User: What is the target, and where does the antibody sit on it?

Advisor: It is a VOC family protein from a Dehalococcoidia bacterium, possibly just one domain. The site centres on a loop rich in glutamate and glycine, together with a helix and nearby strands. No assay lies behind this discussion: the structures are predicted, and each outcome is a model's judgement of the interface.

User: Here are the sequences, each chain numbered sequentially rather than by an antibody scheme.

Target: MEVQQTIINITSTEPMQLYEFYRDKIGLPELEGMGELALNAGGAALTFDGHSEIAGPAREPARYLVNLMVGDLGKEHDRIVAAGVPCIRDKGLEFWGGIISTFVDPDGNYIQVMEYDPTKATEPAAAGTGASE

Starting Fv: VH: EVQLQESGPSLVKPSQTLSLTCSVTGDIFRNSKWSWIRKFPGNKLEYMGYIKYDGSTSYHPSLKSRISITRDTSKNQHYLQLSSVTTEDTATYYCANGSPAYWGEGTLVTVSA VL: DIVLTQSPATLSVTPGDSVSLSCRASQSVKKLFHWYQQKSHESPRLLIKYISELRSGIPSRFSGSGSGTDFTLSINSVETEDFGMYFCQQSNSDPYTFGGGTKLEIK

In silico complex, binder last:
Amino acid sequence: MEVQQTIINITSTEPMQLYEFYRDKIGLPELEGMGELALNAGGAALTFDGHSEIAGPAREPARYLVNLMVGDLGKEHDRIVAAGVPCIRDKGLEFWGGIISTFVDPDGNYIQVMEYDPTKATEPAAAGTGASE
Amino acid sequence: EVQLQESGPSLVKPSQTLSLTCSVTGDIFRNSKWSWIRKFPGNKLEYMGYIKYDGSTSYHPSLKSRISITRDTSKNQHYLQLSSVTTEDTATYYCANGSPAYWGEGTLVTVSA
Amino acid sequence: DIVLTQSPATLSVTPGDSVSLSCRASQSVKKLFHWYQQKSHESPRLLIKYISELRSGIPSRFSGSGSGTDFTLSINSVETEDFGMYFCQQSNSDPYTFGGGTKLEIK
């Protein structure tokens, strides 16, 4: 399989509202050369559209997690919070050195913004480490 | 920069099938809507239809029985076929990207005996 | 089909005038409403997307306003290069539709 591009299509009853959230609040740039409602998410595109099977908010918003790796999470986190975005995880450190903030979009989906700092990695717990990634 | 270019015959006889190709170059996203729009004499624009990244299509209801929009994503091309043409199909045909954000240069197609 | 009705059909002005072009939709198109300009012997170009968002490279004398069913394109201090056809368009409901156009011409 030769993948030409990765596209994450987020479907919504209000796709324009969702597009504006990721463009204006999360701060993803518009993707030139594309049709409507498409944003540049680094190595992938986020697109927004209607779908006949979508009627409400995400039931399990943690099922698929979009992670945006950034150079300065503190700066991006503070900007996003100042824009009034609900935050359910504030710069949480993971044992492997990831620092993650989790935000909630208008449809209740999670969007994660993260930074990797290997100097902050800690050793996994001795018991049970073989059962984890 | 994105560039769109139509190609195909400029003259088609009534009852034949009009076939046009749109070639897209530049920094393109293959996932957008790939559209055909035509402009009649008298400056009336008609959005004929589009094809999406998943192969699904949407056609103007007046054209539904005669139109086919297809694509070849490996070539960055999409195609219009319009069957059973009449002189009323004489128009400038544009390919486009999005709803639309980008337009081709347009190609005049005349339908006459 | 959503019908877009543009008025006036023709608008004759002197360079330097400020003008407004109207487009009315037969039902709500939310924010999925756009304006195009077409000069003689050119392809249409997108001026304004999503009611009021000016496309990069379009002069700031152009602006869009409105909501739901009533929309306005405004040109502050018309320049000679602005003469041509103006079309409104909706992308809220299939089939996408255009207005009949307004011709902006020199008085």

What does VH S32N + VL L32F do?

Advisor: Predicted affinity decreases against the reference, meaning the best design so far, here the starting Fv. VH Ser32 in CDR-H1 grazes target Met34 and Gly35, whereas asparagine makes no lasting contact. In CDR-L1, phenylalanine packs against target Met16, which leucine only brushes, but VL Tyr50 loses its packing on target Tyr19. The larger ring may disturb its neighbour, though either mutation could be responsible.

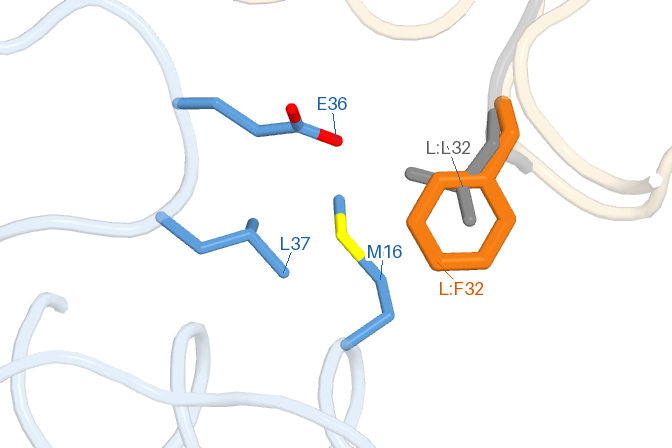
VL L32F near target Met16, Glu36 and Leu37, with the old side chain in gray, the new one in orange and target residues in blue. The close-ups each come from a single predicted structure, whose polar contacts are dashed; the text follows the consensus of the predictions, so the two can differ.

User: What about VH S99L + VL Y50R?

Advisor: The modelled interaction gets much weaker, and the Fv has no reliable placement. In the reference, VH Ser99 in CDR-H3 hydrogen-bonds to target Glu36, which leucine's side chain cannot do. VL Tyr50 in CDR-L2 lies against target Met16, Tyr19 and Leu37 and hydrogen-bonds to the Leu37 backbone. A flexible, charged arginine probably suits that hydrophobic patch poorly.

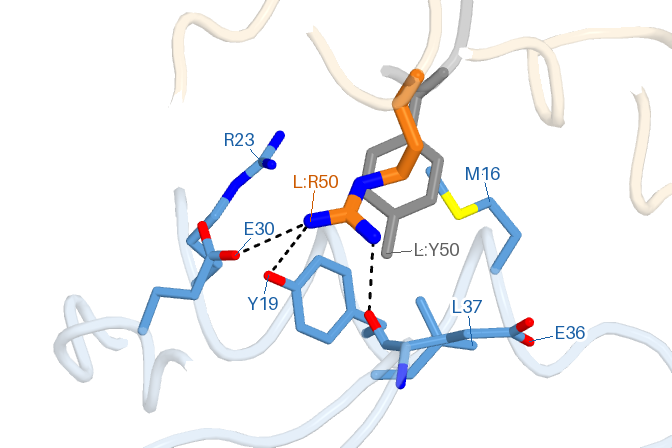
VL Y50R with target Met16, Tyr19, Arg23 and Leu37.

User: And VL L32N + Y50R + E53D?

Advisor: This variant underperforms badly in silico. With no dependable pose, only the old contacts offer clues. The Tyr50 ring goes again, and Leu32 turns polar beside target Met16. VL Glu53 in CDR-L2 forms a salt bridge with target Arg23, which the shorter aspartate may struggle to reach.

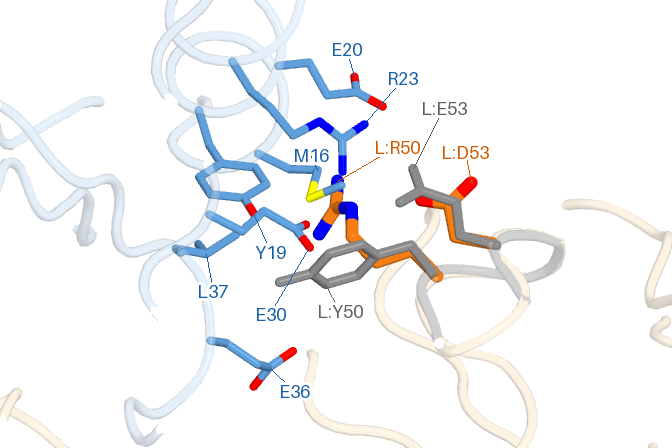
VL Y50R + E53D overlaid on the reference pose, with target Tyr19, Glu20, Arg23 and Glu30.

User: How does VH S99G + VL K30Q + E53R fare?

Advisor: It is far less likely to bind, by the model, which cannot settle on a complex. Glycine removes the hydroxyl that meets target Glu36, and glutamine removes the CDR-L1 charge that pairs with target Glu14. VL Glu53 sits near target Glu20 and Glu30, so arginine might look attractive, but it would also face target Arg23. Their separate effects are unknown.

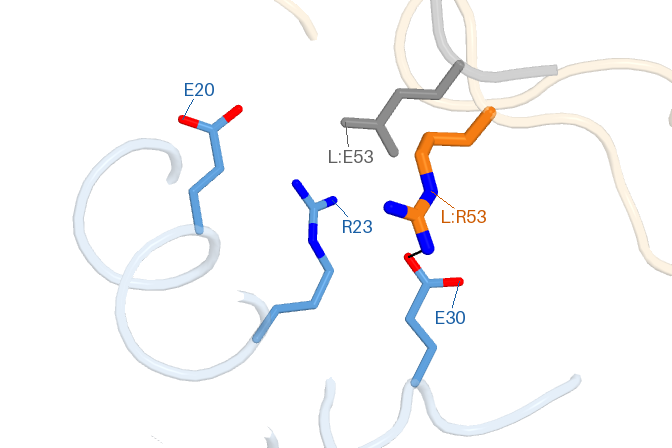
VL E53R among target Glu20, Arg23 and Glu30.

User: What happens with VH I28T + A101Y?

Advisor: Predicted affinity stays about level, so the reference stands. VH position 28 in CDR-H1 trades a faint touch on target Gly33 for one on Gln5. Ala101 in CDR-H3 has no persistent contact, and tyrosine only skims target Glu32. Both positions seem peripheral here.

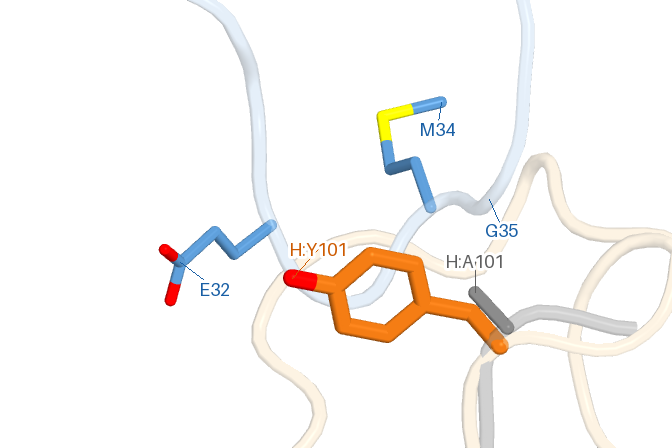
VH A101Y near target Glu32, Met34 and Gly35.

User: And VH Y102I + VL L32A?

Advisor: Predicted affinity decreases sharply, with no trustworthy pose. VH Tyr102 in CDR-H3 rests on target Gly33, where the lack of a side chain lets a flat ring approach the backbone. Branched isoleucine may fit less well, while alanine may leave a gap by target Met16 and Glu36. Such modest contacts hardly explain so large a drop.

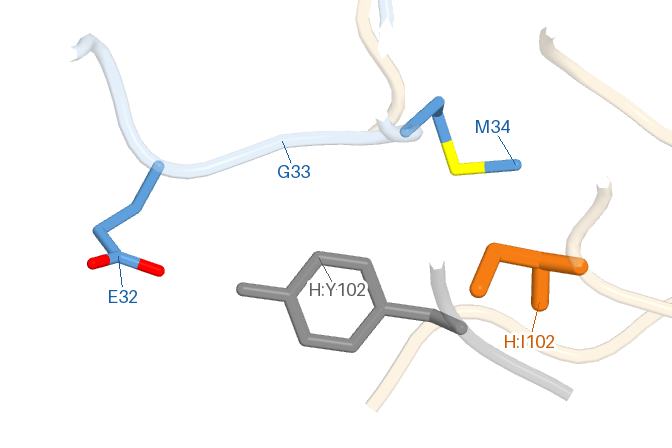
VH Y102I beside target Glu32, Gly33 and Met34.

User: What does VL K30A + Y50I give?

Advisor: A much weaker modelled interaction, without a convincing complex. Alanine cannot keep the salt bridge to target Glu14. Isoleucine is hydrophobic but lacks tyrosine's broad face and hydroxyl, which hints that greasiness alone is not enough against target Met16, Tyr19 and Leu37.

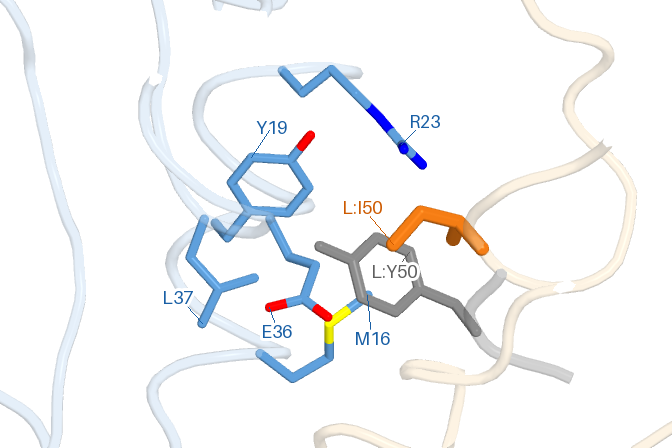
VL Y50I with target Met16, Tyr19 and Leu37.

User: And VL K30H + Y50H at the same positions?

Advisor: The pair falls far below the reference in silico, and its placement is uncertain. Histidine is mostly uncharged, making it a poor substitute for lysine opposite target Glu14. At VL position 50 it keeps a ring, but a smaller, more polar one that may not span the patch and reach the target's Leu37 backbone.

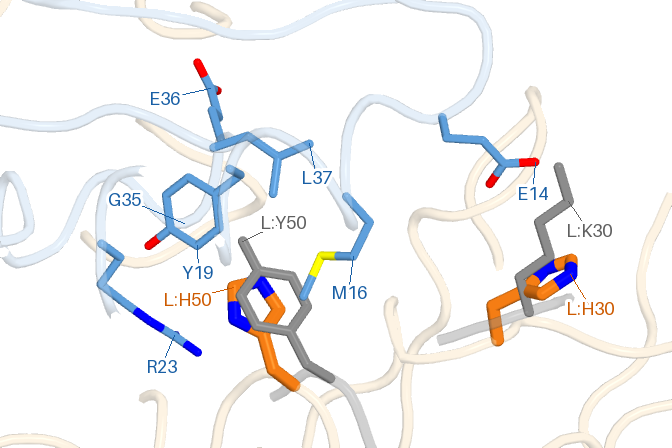
VL Y50H + K30H with target Glu14, Met16, Tyr19 and Leu37.

User: What about VH R30I + VL K30G?

Advisor: The modelled interaction is essentially unchanged, and neither mutation is kept. In CDR-H1, a hydrogen bond to target Gln4 becomes packing against the same residue. VL Gly30 gives up the salt bridge to target Glu14 with no replacement. That bridge therefore looks dispensable, which points to the Tyr50 substitutions as the likelier cause in the previous two steps.

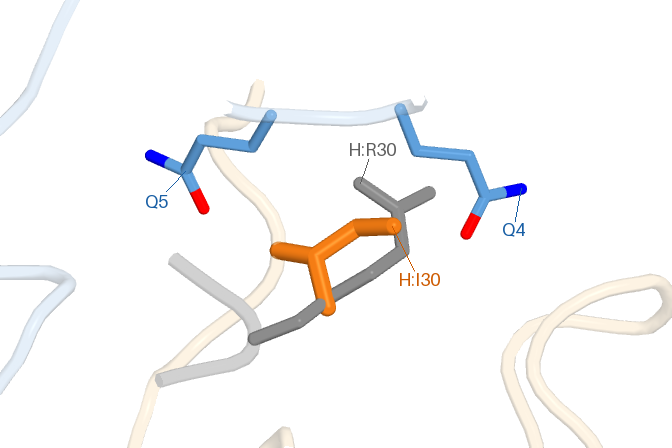
VH R30I next to target Gln4 and Gln5.

User: How does VH S32T + G98D + Y102S do?

Advisor: By the model, it is much less likely to bind, and no clear pose emerges. VH Gly98 in CDR-H3 lies just against target Gly35 and Glu36, so aspartate would bring one acid close to another. Serine also removes the ring over target Gly33, and threonine adds a branch beside target Met34. Any of these could contribute.

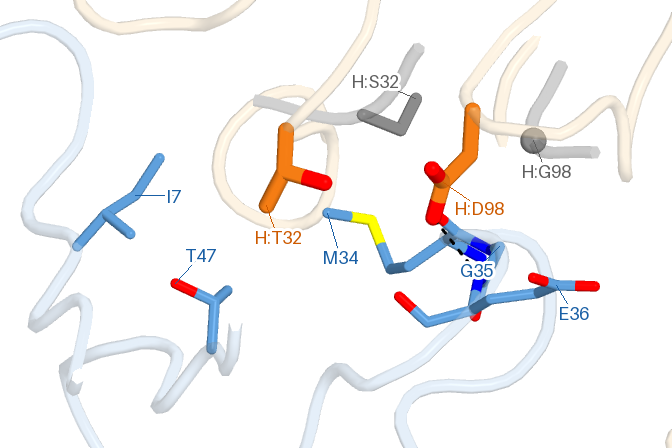
VH G98D + S32T with target Met34, Gly35 and Glu36.

User: And VL K31R + Y50R?

Advisor: Predicted affinity drops steeply, leaving the binding mode unresolved. VL Lys31 in CDR-L1 packs against target Glu20 and forms a salt bridge with it. Arginine preserves that charge, so suspicion falls mainly on losing Tyr50, although Y50R is never seen alone.

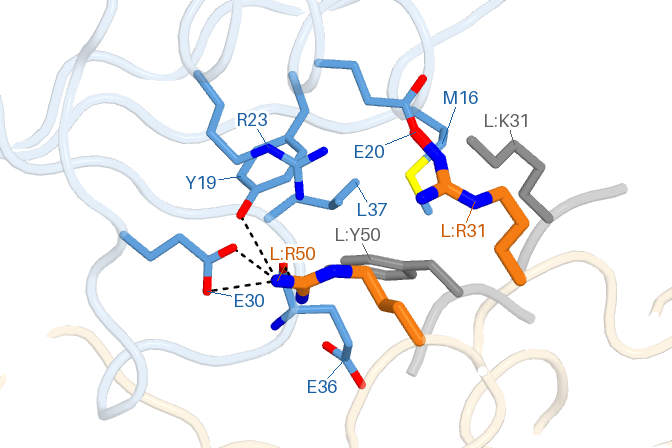
VL Y50R + K31R with target Met16, Tyr19, Glu20 and Leu37.

User: What comes of VH F29V + N97D + G98E?

Advisor: It underperforms by a wide margin in silico, with no credible pose. VH Phe29 in CDR-H1 nestles among target Gln5, Leu31, Met34 and Ala45, a space valine probably underfills. The other mutations put two acids into CDR-H3 beside target Gly33 to Glu36, where the acidic loop may repel them.

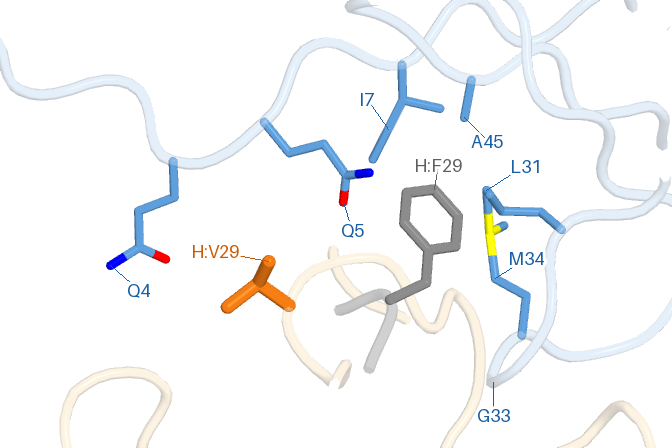
VH F29V overlaid on the reference pose, with target Gln5, Leu31, Met34 and Ala45.

User: And VH F29M + VL K31I + L32F?

Advisor: The modelled interaction weakens greatly, and the Fv finds no definite position. Methionine is hydrophobic but lacks the rigid, flat shape of VH Phe29. Isoleucine cannot pair with target Glu20, and L32F already features in one weaker variant. The blame cannot be divided.

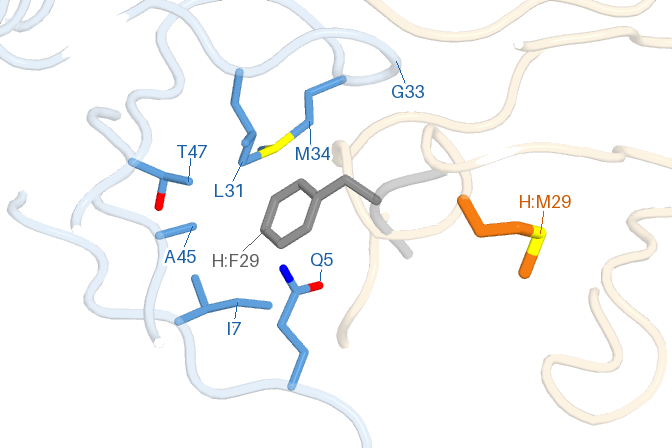
VH F29M overlaid on the reference pose, with target Gln5, Leu31, Met34 and Ala45.

User: What does VH G98S + Y102M do?

Advisor: It performs on a par with the reference in silico and is not kept. Ser98 packs against target Gly35 and hydrogen-bonds to its backbone. Met102 loses the contact with target Gly33, and VH Arg30 loses its bond to target Gln4. Gains and losses may cancel. In this setting, position 98 accepts a small neutral side chain, and the ring at 102 is not essential.

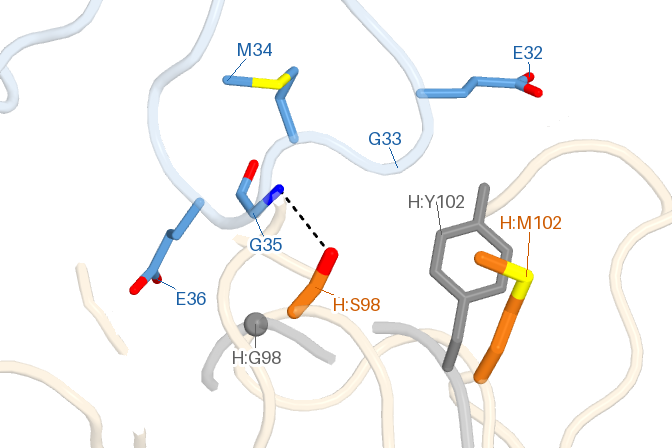
VH G98S + Y102M along the target loop from Glu32 to Glu36.

User: How about VH I28E + R30V + N31H?

Advisor: Predicted affinity increases, and this variant becomes the reference. The contacts do not explain why. Ile28 brushes target Gly33, Arg30 hydrogen-bonds to Gln4 and Asn31 packs on Ile7, yet none of their replacements holds a stable contact. CDR-H1 may settle differently as a whole, but no single mutation can take the credit.

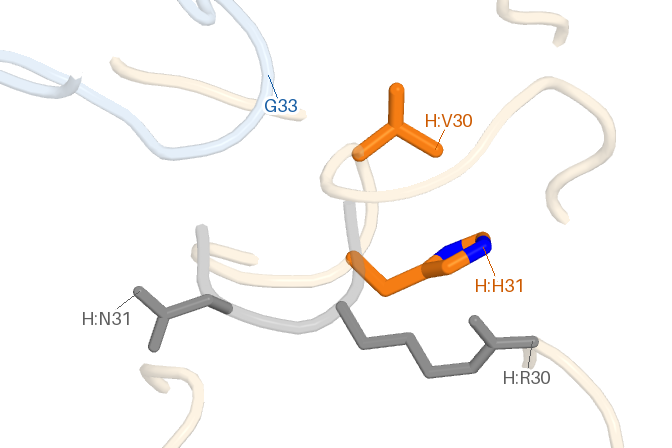
VH N31H + R30V near target Gly33, with the earlier binder superposed on the variant's pose.

User: And VH K33D + W34V on top of that?

Advisor: The modelled interaction gets stronger, so both mutations join the reference. VH Lys33 in CDR-H1 has a salt bridge with target Glu36. Asp33 instead packs on Gly35 and makes a backbone-to-backbone hydrogen bond with Met34. Neither tryptophan nor valine at VH position 34 keeps contact with the target.

Nearby, VH Val30 now packs on target Gln4, while VH His31 hydrogen-bonds to Gln4 and makes a backbone hydrogen bond with Gln5. VH Ser32 and Ser99 lose their bonds to the target's Met34 backbone and Glu36, respectively. This suggests that the smaller side chains let CDR-H1 reseat, rather than that the target wants an acid here.

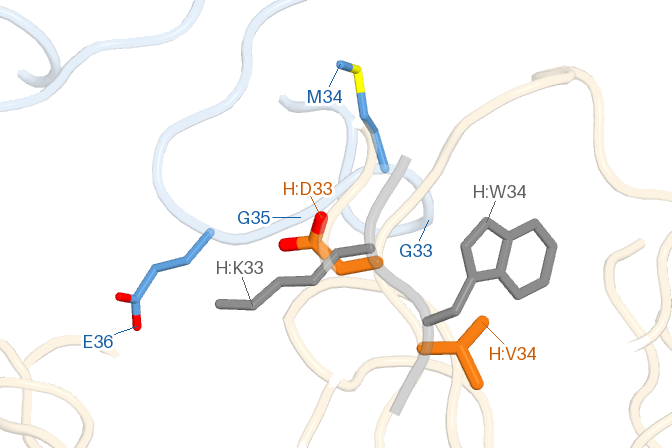
VH K33D + W34V with target Gly33, Met34, Gly35 and Glu36.

User: What about VH S32I + VL Y96R?

Advisor: It is about as likely to bind as the reference, by the model, so neither mutation carries forward. Isoleucine packs on target Met34 as serine does. In CDR-L3, arginine only just reaches target Glu36, where tyrosine has no lasting contact. Elsewhere, VH Asp27 and Asn97 gain contacts with target Gly33 and VH Tyr53 hydrogen-bonds to target Thr47, while VH Val30 leaves target Gln4. Extra contacts need not raise predicted affinity.

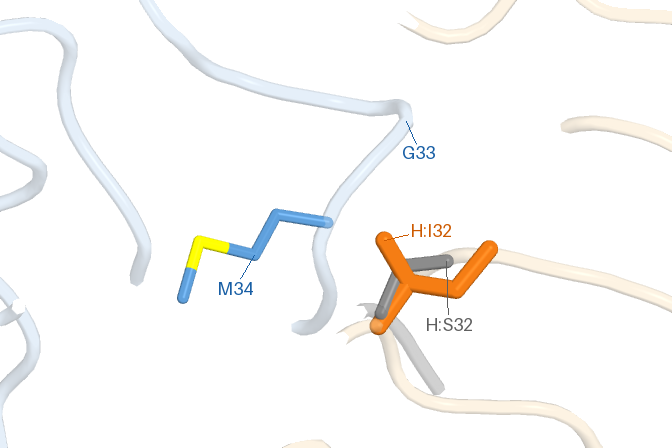
VH S32I beside target Gly33 and Met34.

User: Which design comes out best overall?

Advisor: The one carrying VH I28E + R30V + N31H + K33D + W34V, with VL unchanged. It outperforms the starting Fv in silico, though its predicted interface is only moderately confident.

Final Fv: VH: EVQLQESGPSLVKPSQTLSLTCSVTGDEFVHSDVSWIRKFPGNKLEYMGYIKYDGSTSYHPSLKSRISITRDTSKNQHYLQLSSVTTEDTATYYCANGSPAYWGEGTLVTVSA VL: DIVLTQSPATLSVTPGDSVSLSCRASQSVKKLFHWYQQKSHESPRLLIKYISELRSGIPSRFSGSGSGTDFTLSINSVETEDFGMYFCQQSNSDPYTFGGGTKLEIK

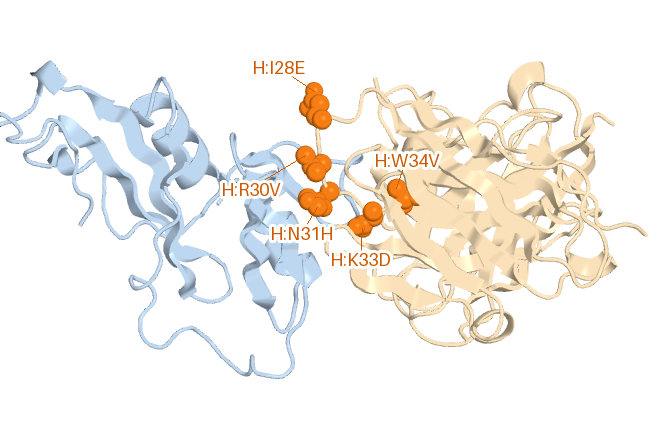
The whole final complex, with the target in pale blue, the binder in pale orange and side chains that differ from the start as orange spheres.

User: So what does this target want from a binder?

Advisor: The predictions favor two aromatic anchors: VL Tyr50 on target Met16, Tyr19 and Leu37, and VH Phe29 against target Gln5, Leu31, Gly33 and Met34. Every variant replacing either does far worse in the model, though always alongside other mutations.

Around them, the final model pairs the target's charges: VL Lys31 with Glu20, VL framework Lys49 with Glu30 and Glu32, VL Arg55 with Glu32, and VL Glu53 with Arg23. Target Glu36 takes hydrogen bonds from VL His34 and Ser91, with a small serine at VH position 99 packed alongside.

The predicted gains come from CDR-H1, ending with His31 bonded to target Gln4 and Gln5, and smaller residues at VH positions 33 and 34 as the loop meets the target's Met34 backbone. VH positions 28 and 30 and VL position 30 appear permissive. On the same combined evidence, the predictions argue against acids at VH position 98, changes to VL Leu32, and above all giving up either aromatic anchor.